# Mutations in a minibinder designed against Centromere protein V

The target is Centromere protein V from Cocoseae.

Target sequence: MKRGWLYPIKPISSSRFVSNSSLLRMSVETVIHNGGCHCKRVRWQAEAPPSVVGCTCNCSNCSMRGSTHFVVPNDKFKLMEESEQFLTTYTFGTHSAKHIFCKVCGITSFYKQRGNPDGVAIVISCVDPGTLKHYEIKYFDGKGLLKI

Starting minibinder: GMKALLAKARRVLKSAPHMSPDTLRKRIAQLKKEREKEIEKHKKKKKKNKGGGDEAEEALESFMFKFLMIEQNLSQAEKVLAALEAQQAAASQ

All structures and binding outcomes here are computational predictions, and none has been measured.

## p.Gln72Glu

The starting design is the first reference, against which mutations are compared. In binder helix 3, Gln72 hydrogen-bonds to the backbone of target Ser51 and Val53 and rests against Val52. Replacing it with glutamate is predicted to weaken binding. The pose moves, and Glu72 touches target Pro49 and Val53 without those bonds, probably because a carboxylate cannot donate hydrogen bonds as an amide does.

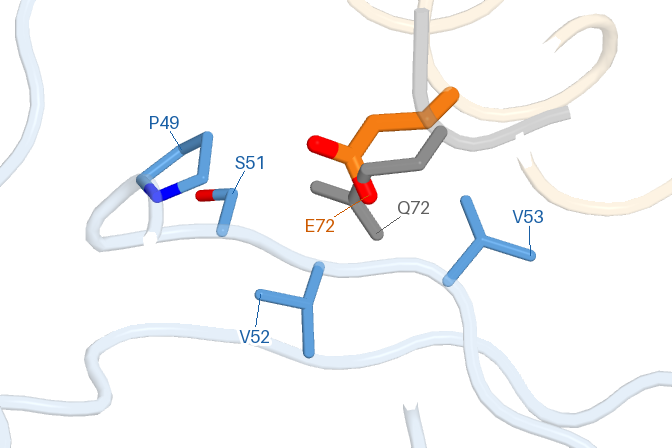
p.Gln72Glu beside target Pro49, Ser51, Val52 and Val53, with the old side chain gray, the new one orange and the target blue. Dashes in these pictures mark polar contacts in a single prediction; the text follows the consensus of the predictions, so the two can differ.

## p.Arg10Gln

Binder Arg10, in helix 1, has no lasting contact with the target. With glutamine here, predicted affinity is essentially unchanged, and the reference stays. Gln10 also makes no stable contact, suggesting that this charge matters little.

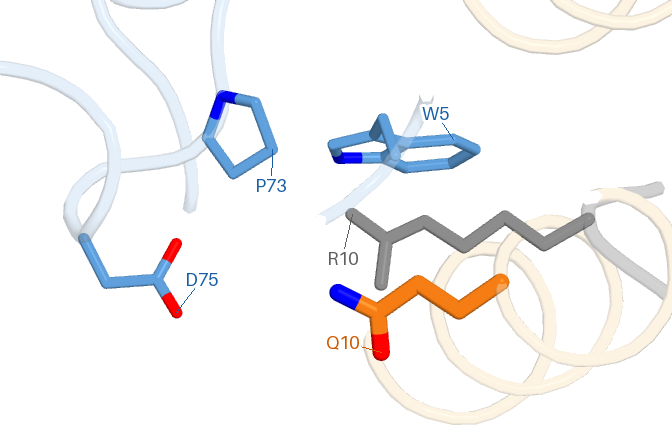
p.Arg10Gln with target Trp5, Pro73 and Asp75.

## p.Arg10Tyr+p.Met69Phe

This step mutates binder Arg10 again, along with Met69, which lies against target Val71 and Pro73 from helix 3. The pair scores below the reference. In a shifted pose, Tyr10 meets target Pro73 and Lys76, Phe69 adds Val72, and binder Gln76 leaves target Val28. Two rings beside Pro73 may displace the binder, but their effects cannot be separated.

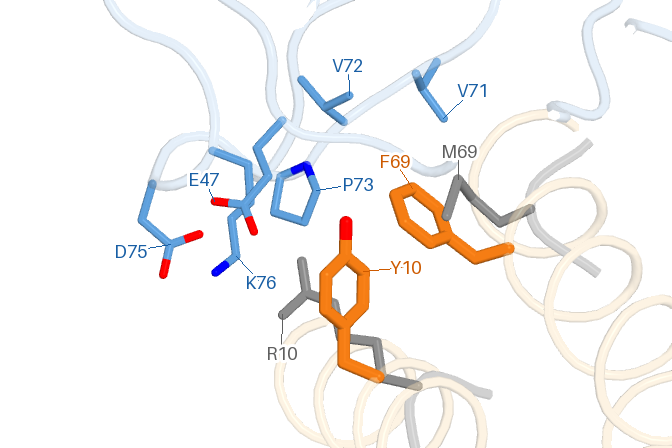
p.Arg10Tyr+p.Met69Phe with target Glu47, Val71, Val72, Pro73, Asp75 and Lys76.

## p.Arg27Glu

This mutation reverses the charge of binder Arg27, a helix 2 residue with no persistent target contact. The predicted effect is positive, and the variant becomes the reference. Glu27 also stays off the interface, but the pose changes: binder Phe65 gains target Tyr111, Gln113 and Ala121, while binder Glu61 and Ser62 lose their hydrogen bonds to target Gly115. Better burial of Phe65 may account for the gain, though the contacts do not show how Glu27 brings it about.

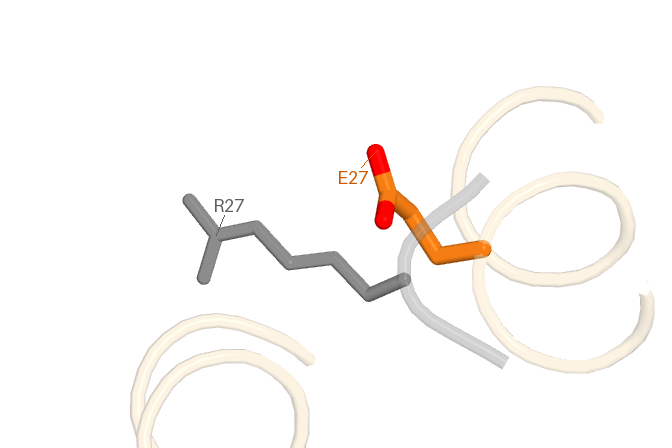
p.Arg27Glu, with no target residue near enough to draw.

## p.Lys79Met+p.Val80Asn

In binder helix 3, Lys79 hydrogen-bonds to target Ser51, and Val80 sits against target Ser27. Predicted affinity is lower after the double mutation. Met79 has no stable partner, Asn80 only grazes target Met26, and the binder moves so that its Phe65 loses target Tyr111, Gln113 and Ala121. Giving up that packing is a plausible cause.

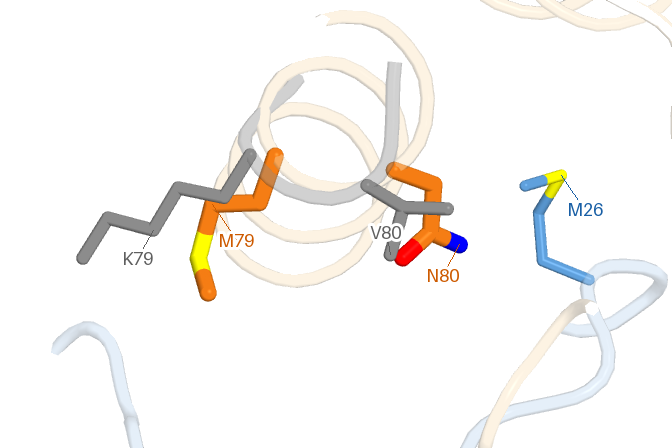
p.Lys79Met+p.Val80Asn near target Met26, with the old binder overlaid on the new pose.

## p.Glu57Thr+p.Val80Thr

Threonine replaces both binder Val80, next to target Ser27, and Glu57, which hydrogen-bonds from helix 3 to target Ser60. The variant scores level with the reference and is not kept. Thr57 loses the bond, Thr80 brushes target Ser27 and Val28, and the salt bridge from binder Glu71 to target Lys138 disappears. These interactions appear dispensable.

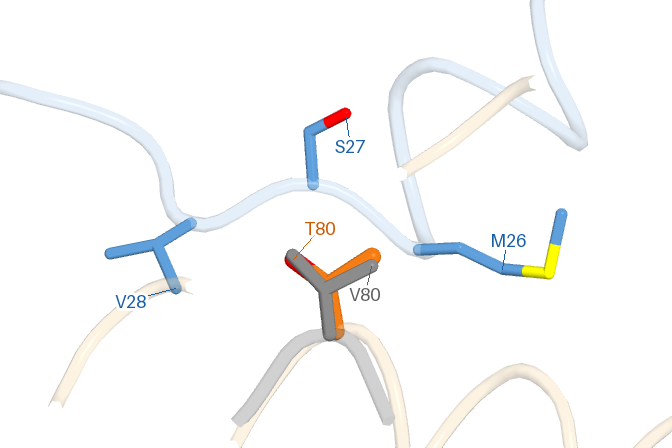
p.Val80Thr with target Met26, Ser27 and Val28.

## p.Leu13Met+p.Gln72Tyr

Binder Leu13, in helix 1, lightly contacts target Val28, while Gln72 bonds to the backbone of target Ser51 and Val53. Together the mutations are predicted to weaken binding. Met13 has no regular contact, and in an altered pose Tyr72 bonds to the backbone of target Glu47 and lies against Ala48, Val72 and Pro73. The ring probably cannot fit the glutamine's site, although Met13 may also contribute.

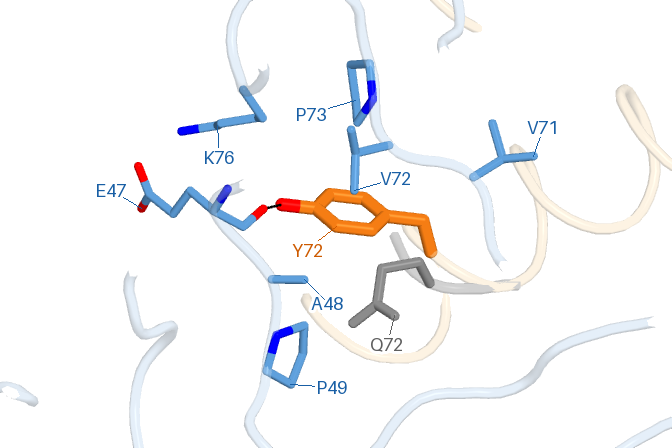
p.Gln72Tyr with target Glu47, Ala48, Pro49, Val71, Val72, Pro73 and Lys76, the old binder overlaid on the new pose.

## p.Leu60Tyr+p.Glu71Ile

In binder helix 3, Leu60 skims target Cys57 and Gly142, and Glu71 contacts target Val53 and pairs with Lys138. The predicted effect is neutral, so the reference stands. Tyr60 sits more fully against Cys57 and Gly142, Ile71 keeps Val53 without the salt bridge, and binder Ala83 reaches target Leu23 and Leu24. The added packing may offset the lost polar contacts, which include binder Lys79's bond to target Ser51.

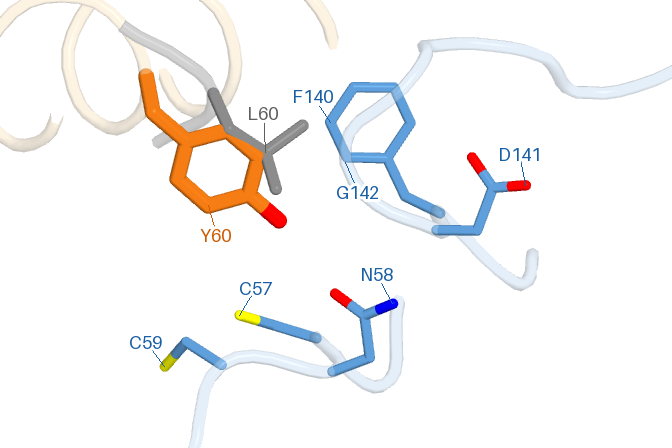
p.Leu60Tyr with target Cys57, Asn58, Cys59, Phe140, Asp141 and Gly142.

## p.Glu57Asn+p.Lys79Val

Binder Glu57 and Lys79 hydrogen-bond to target Ser60 and Ser51, respectively. Mutating both leaves predicted affinity about the same, and the reference is retained. The pose shifts, with Asn57 just reaching target Arg114 and Val79 resting on target Ser27. Neither serine bond seems essential, perhaps because water can substitute for them.

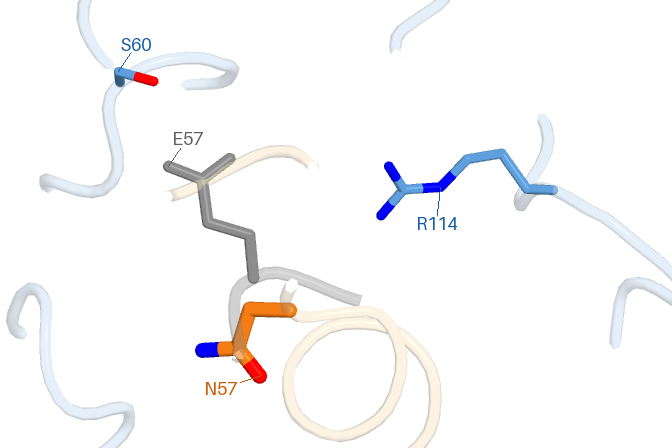
p.Glu57Asn with target Ser60 and Arg114.

## p.Leu68Tyr

Binder Leu68, in helix 3, nestles among the target strand residues Val53, Gly54, Cys55 and Val71. With tyrosine in its place, the design scores far below the reference. Tyr68 keeps Cys55 but turns toward target Lys138 and Phe140, bonding to their backbone, and binder Glu71 loses target Val53. The site likely suits a compact aliphatic group, and the new hydrogen bonds do not make up for leaving it.

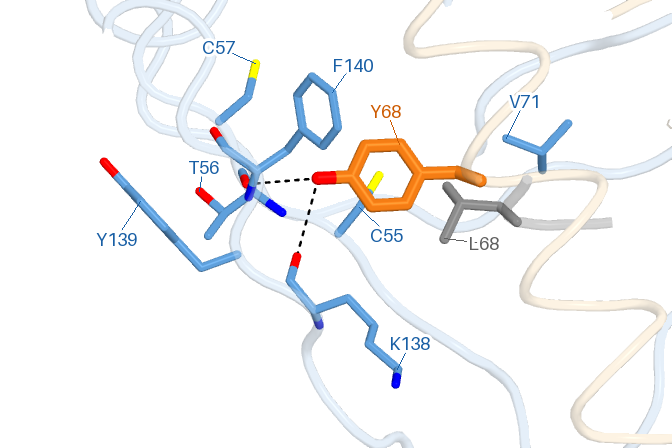
p.Leu68Tyr with target Cys55, Thr56, Cys57, Val71, Lys138, Tyr139 and Phe140.

## p.Ser62Glu+p.Met69Trp

In binder helix 3, Ser62 grazes target Gln113 and Asp118, and Met69 contacts target Val71 and Asp118. The pair has no clear predicted effect and is not carried forward. Glu62 skims target Gly115, while Trp69 covers target Val71, Val72 and Pro73 and hydrogen-bonds to Asn116. The pose shifts, and binder Lys66 loses its packing against target Asp118. Position 69 can evidently hold a large ring, with gains and losses apparently balancing.

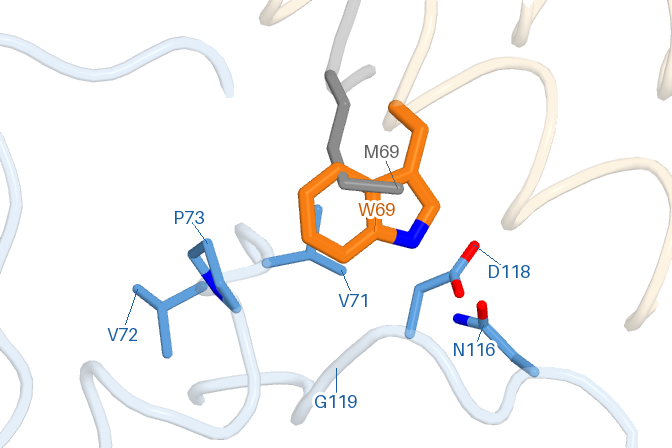
p.Met69Trp with target Val71, Val72, Pro73, Asn116, Asp118 and Gly119.

## p.Gln72Asn

This mutation shortens binder Gln72, the partner of the target backbone at Ser51 and Val53, while keeping its amide. The variant scores on a par with the reference, which remains in place. Asn72 loses Ser51 but still touches and bonds to Val53. Since the glutamate and tyrosine variants lack that bond, an amide reaching Val53 seems to be the important feature.

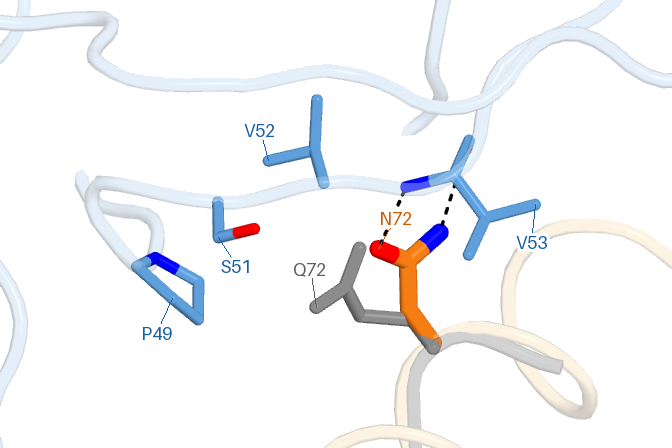
p.Gln72Asn with target Pro49, Ser51, Val52 and Val53.

## p.Met19Leu+p.Lys46Arg

Binder Met19 lies in a loop without stable target contact, and Lys46, in helix 2, hydrogen-bonds to the backbone of target Gly142. The pair is predicted to strengthen binding and joins p.Arg27Glu in the new reference. Leu19 remains off the interface, and Arg46 keeps the same bond. Arginine may hold a backbone carbonyl more securely, but the contacts neither explain the gain nor assign it to one mutation.

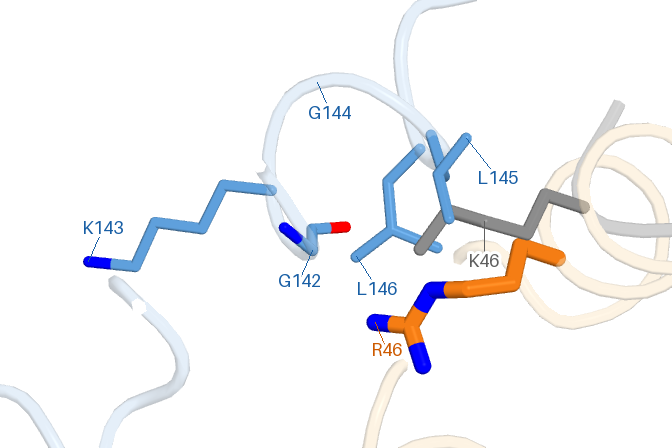
p.Lys46Arg with target Gly142, Lys143, Gly144, Leu145 and Leu146.

## p.Lys50Arg

Binder Lys50 is a loop residue with no enduring target contact. Arginine here makes little difference to predicted affinity and is not adopted. It preserves the charge and likewise finds no partner.

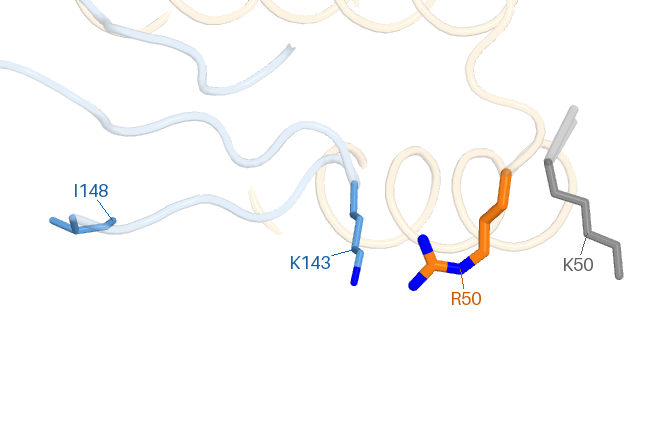
p.Lys50Arg with target Lys143 and Ile148.

## p.Glu61Asn

Binder Glu61, in helix 3, makes only glancing contact with target Gln113. The predicted effect of asparagine is negative. The new side chain lies against Gln113 and hydrogen-bonds to target Tyr111, but the pose shifts, breaking binder Arg46's bond to target Gly142 and parting binder Gln72 from target Pro49. The local gain seems to cost more elsewhere.

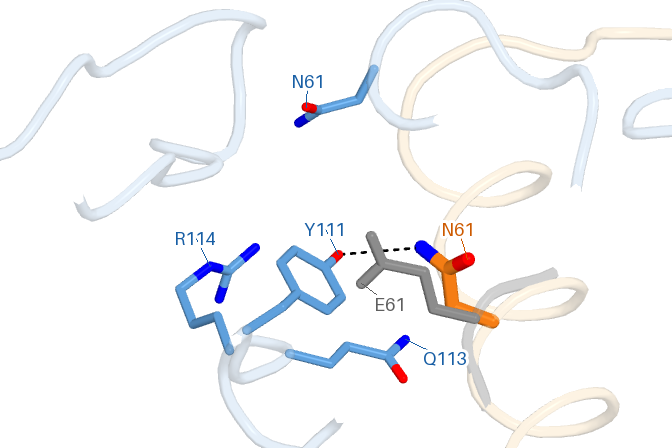
p.Glu61Asn with target Asn61, Tyr111, Gln113 and Arg114.

## p.Phe65Tyr+p.Phe67Tyr

In binder helix 3, Phe65 is surrounded by target Val71, Tyr111, Gln113, Gly119, Val120 and Ala121, whereas Phe67 only brushes target Phe140. Adding a hydroxyl to each ring lowers predicted affinity. Tyr65 loses Tyr111, Tyr67 meets target Leu146 and Ile148, and binder Glu71's salt bridge opens. Burying an unpaired hydroxyl at position 65 may be costly, though neither mutation is tested alone.

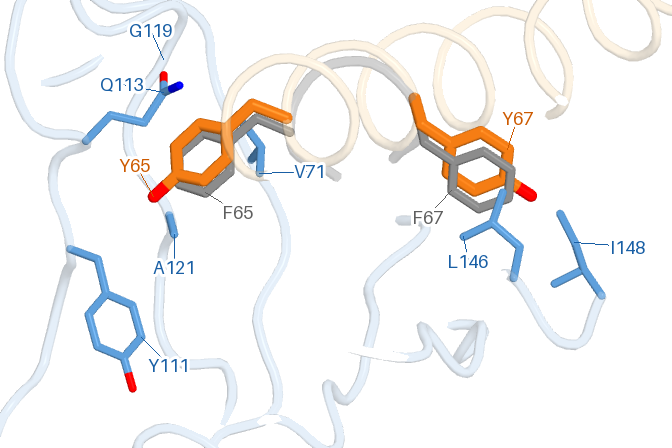
p.Phe65Tyr+p.Phe67Tyr with target Val71, Tyr111, Gln113, Gly119, Ala121, Leu146 and Ile148.

## p.Leu60Ile+p.Gln72Arg

Binder Leu60 now rests against target Phe140 and Gly142, and Gln72 touches target Pro49 and Val52 while bonding to Ser51 and Val53. The double mutant scores below the reference. In a displaced pose, Ile60 contacts target Cys59, Gly142 and Lys143, while Arg72 reaches only target Pro73. Binder Arg46 and Lys66 also lose their polar links to the target. Loss of the Val53 bond is a likely cause, consistent with the other position 72 variants, but Ile60 may share in it.

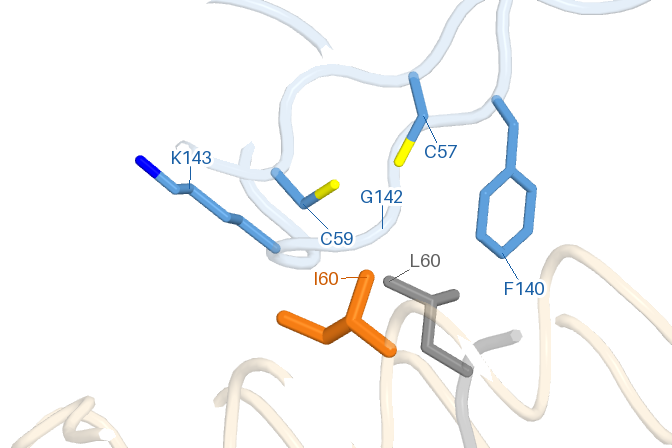
p.Leu60Ile with target Cys57, Cys59, Phe140, Gly142 and Lys143.

## The resulting design

The best design carries p.Met19Leu+p.Arg27Glu+p.Lys46Arg. Its predicted affinity is much higher than that of the starting design, and its interface is modelled with confidence.

Final sequence: GMKALLAKARRVLKSAPHLSPDTLRKEIAQLKKEREKEIEKHKKKRKKNKGGGDEAEEALESFMFKFLMIEQNLSQAEKVLAALEAQQAAASQ

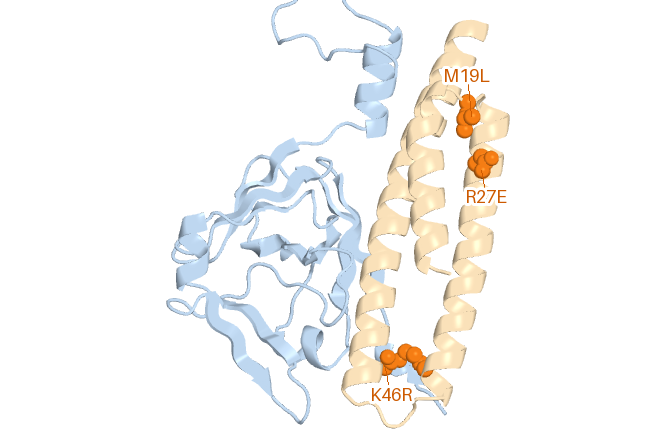
The final complex, with the target pale blue, the binder pale orange and side chains that differ from the start as orange spheres.

## What the predictions favor

Binder helix 3 carries most of the interface. The predictions favor a compact aliphatic residue at Leu68, against target Gly54, Cys55 and Val71, and an amide at position 72 that bonds to the backbone of target Val53. Phe65 appears best as a nonpolar ring between target Val71, Tyr111 and Ala121. Binder Leu60, Phe63 and Met64 cover target Phe140, although the latter two are untested.

Around this core, the favored design has Arg46 bonded to target Gly142, Lys66 paired with target Asp118, and Leu19 and Glu27 away from the interface. In paired mutations, binder positions 60 and 69 can accept larger rings, and the polar contacts of Glu57, Glu71 and Lys79 can be lost at little predicted cost.

The predictions disfavor tyrosine at binder position 68 most strongly, and also glutamate at 72 and asparagine at 61. Tyrosine or arginine at 72 and tyrosine at 65 are suspect on the evidence of double mutants. New contacts are not expected to help when they pull the core residues from their sites.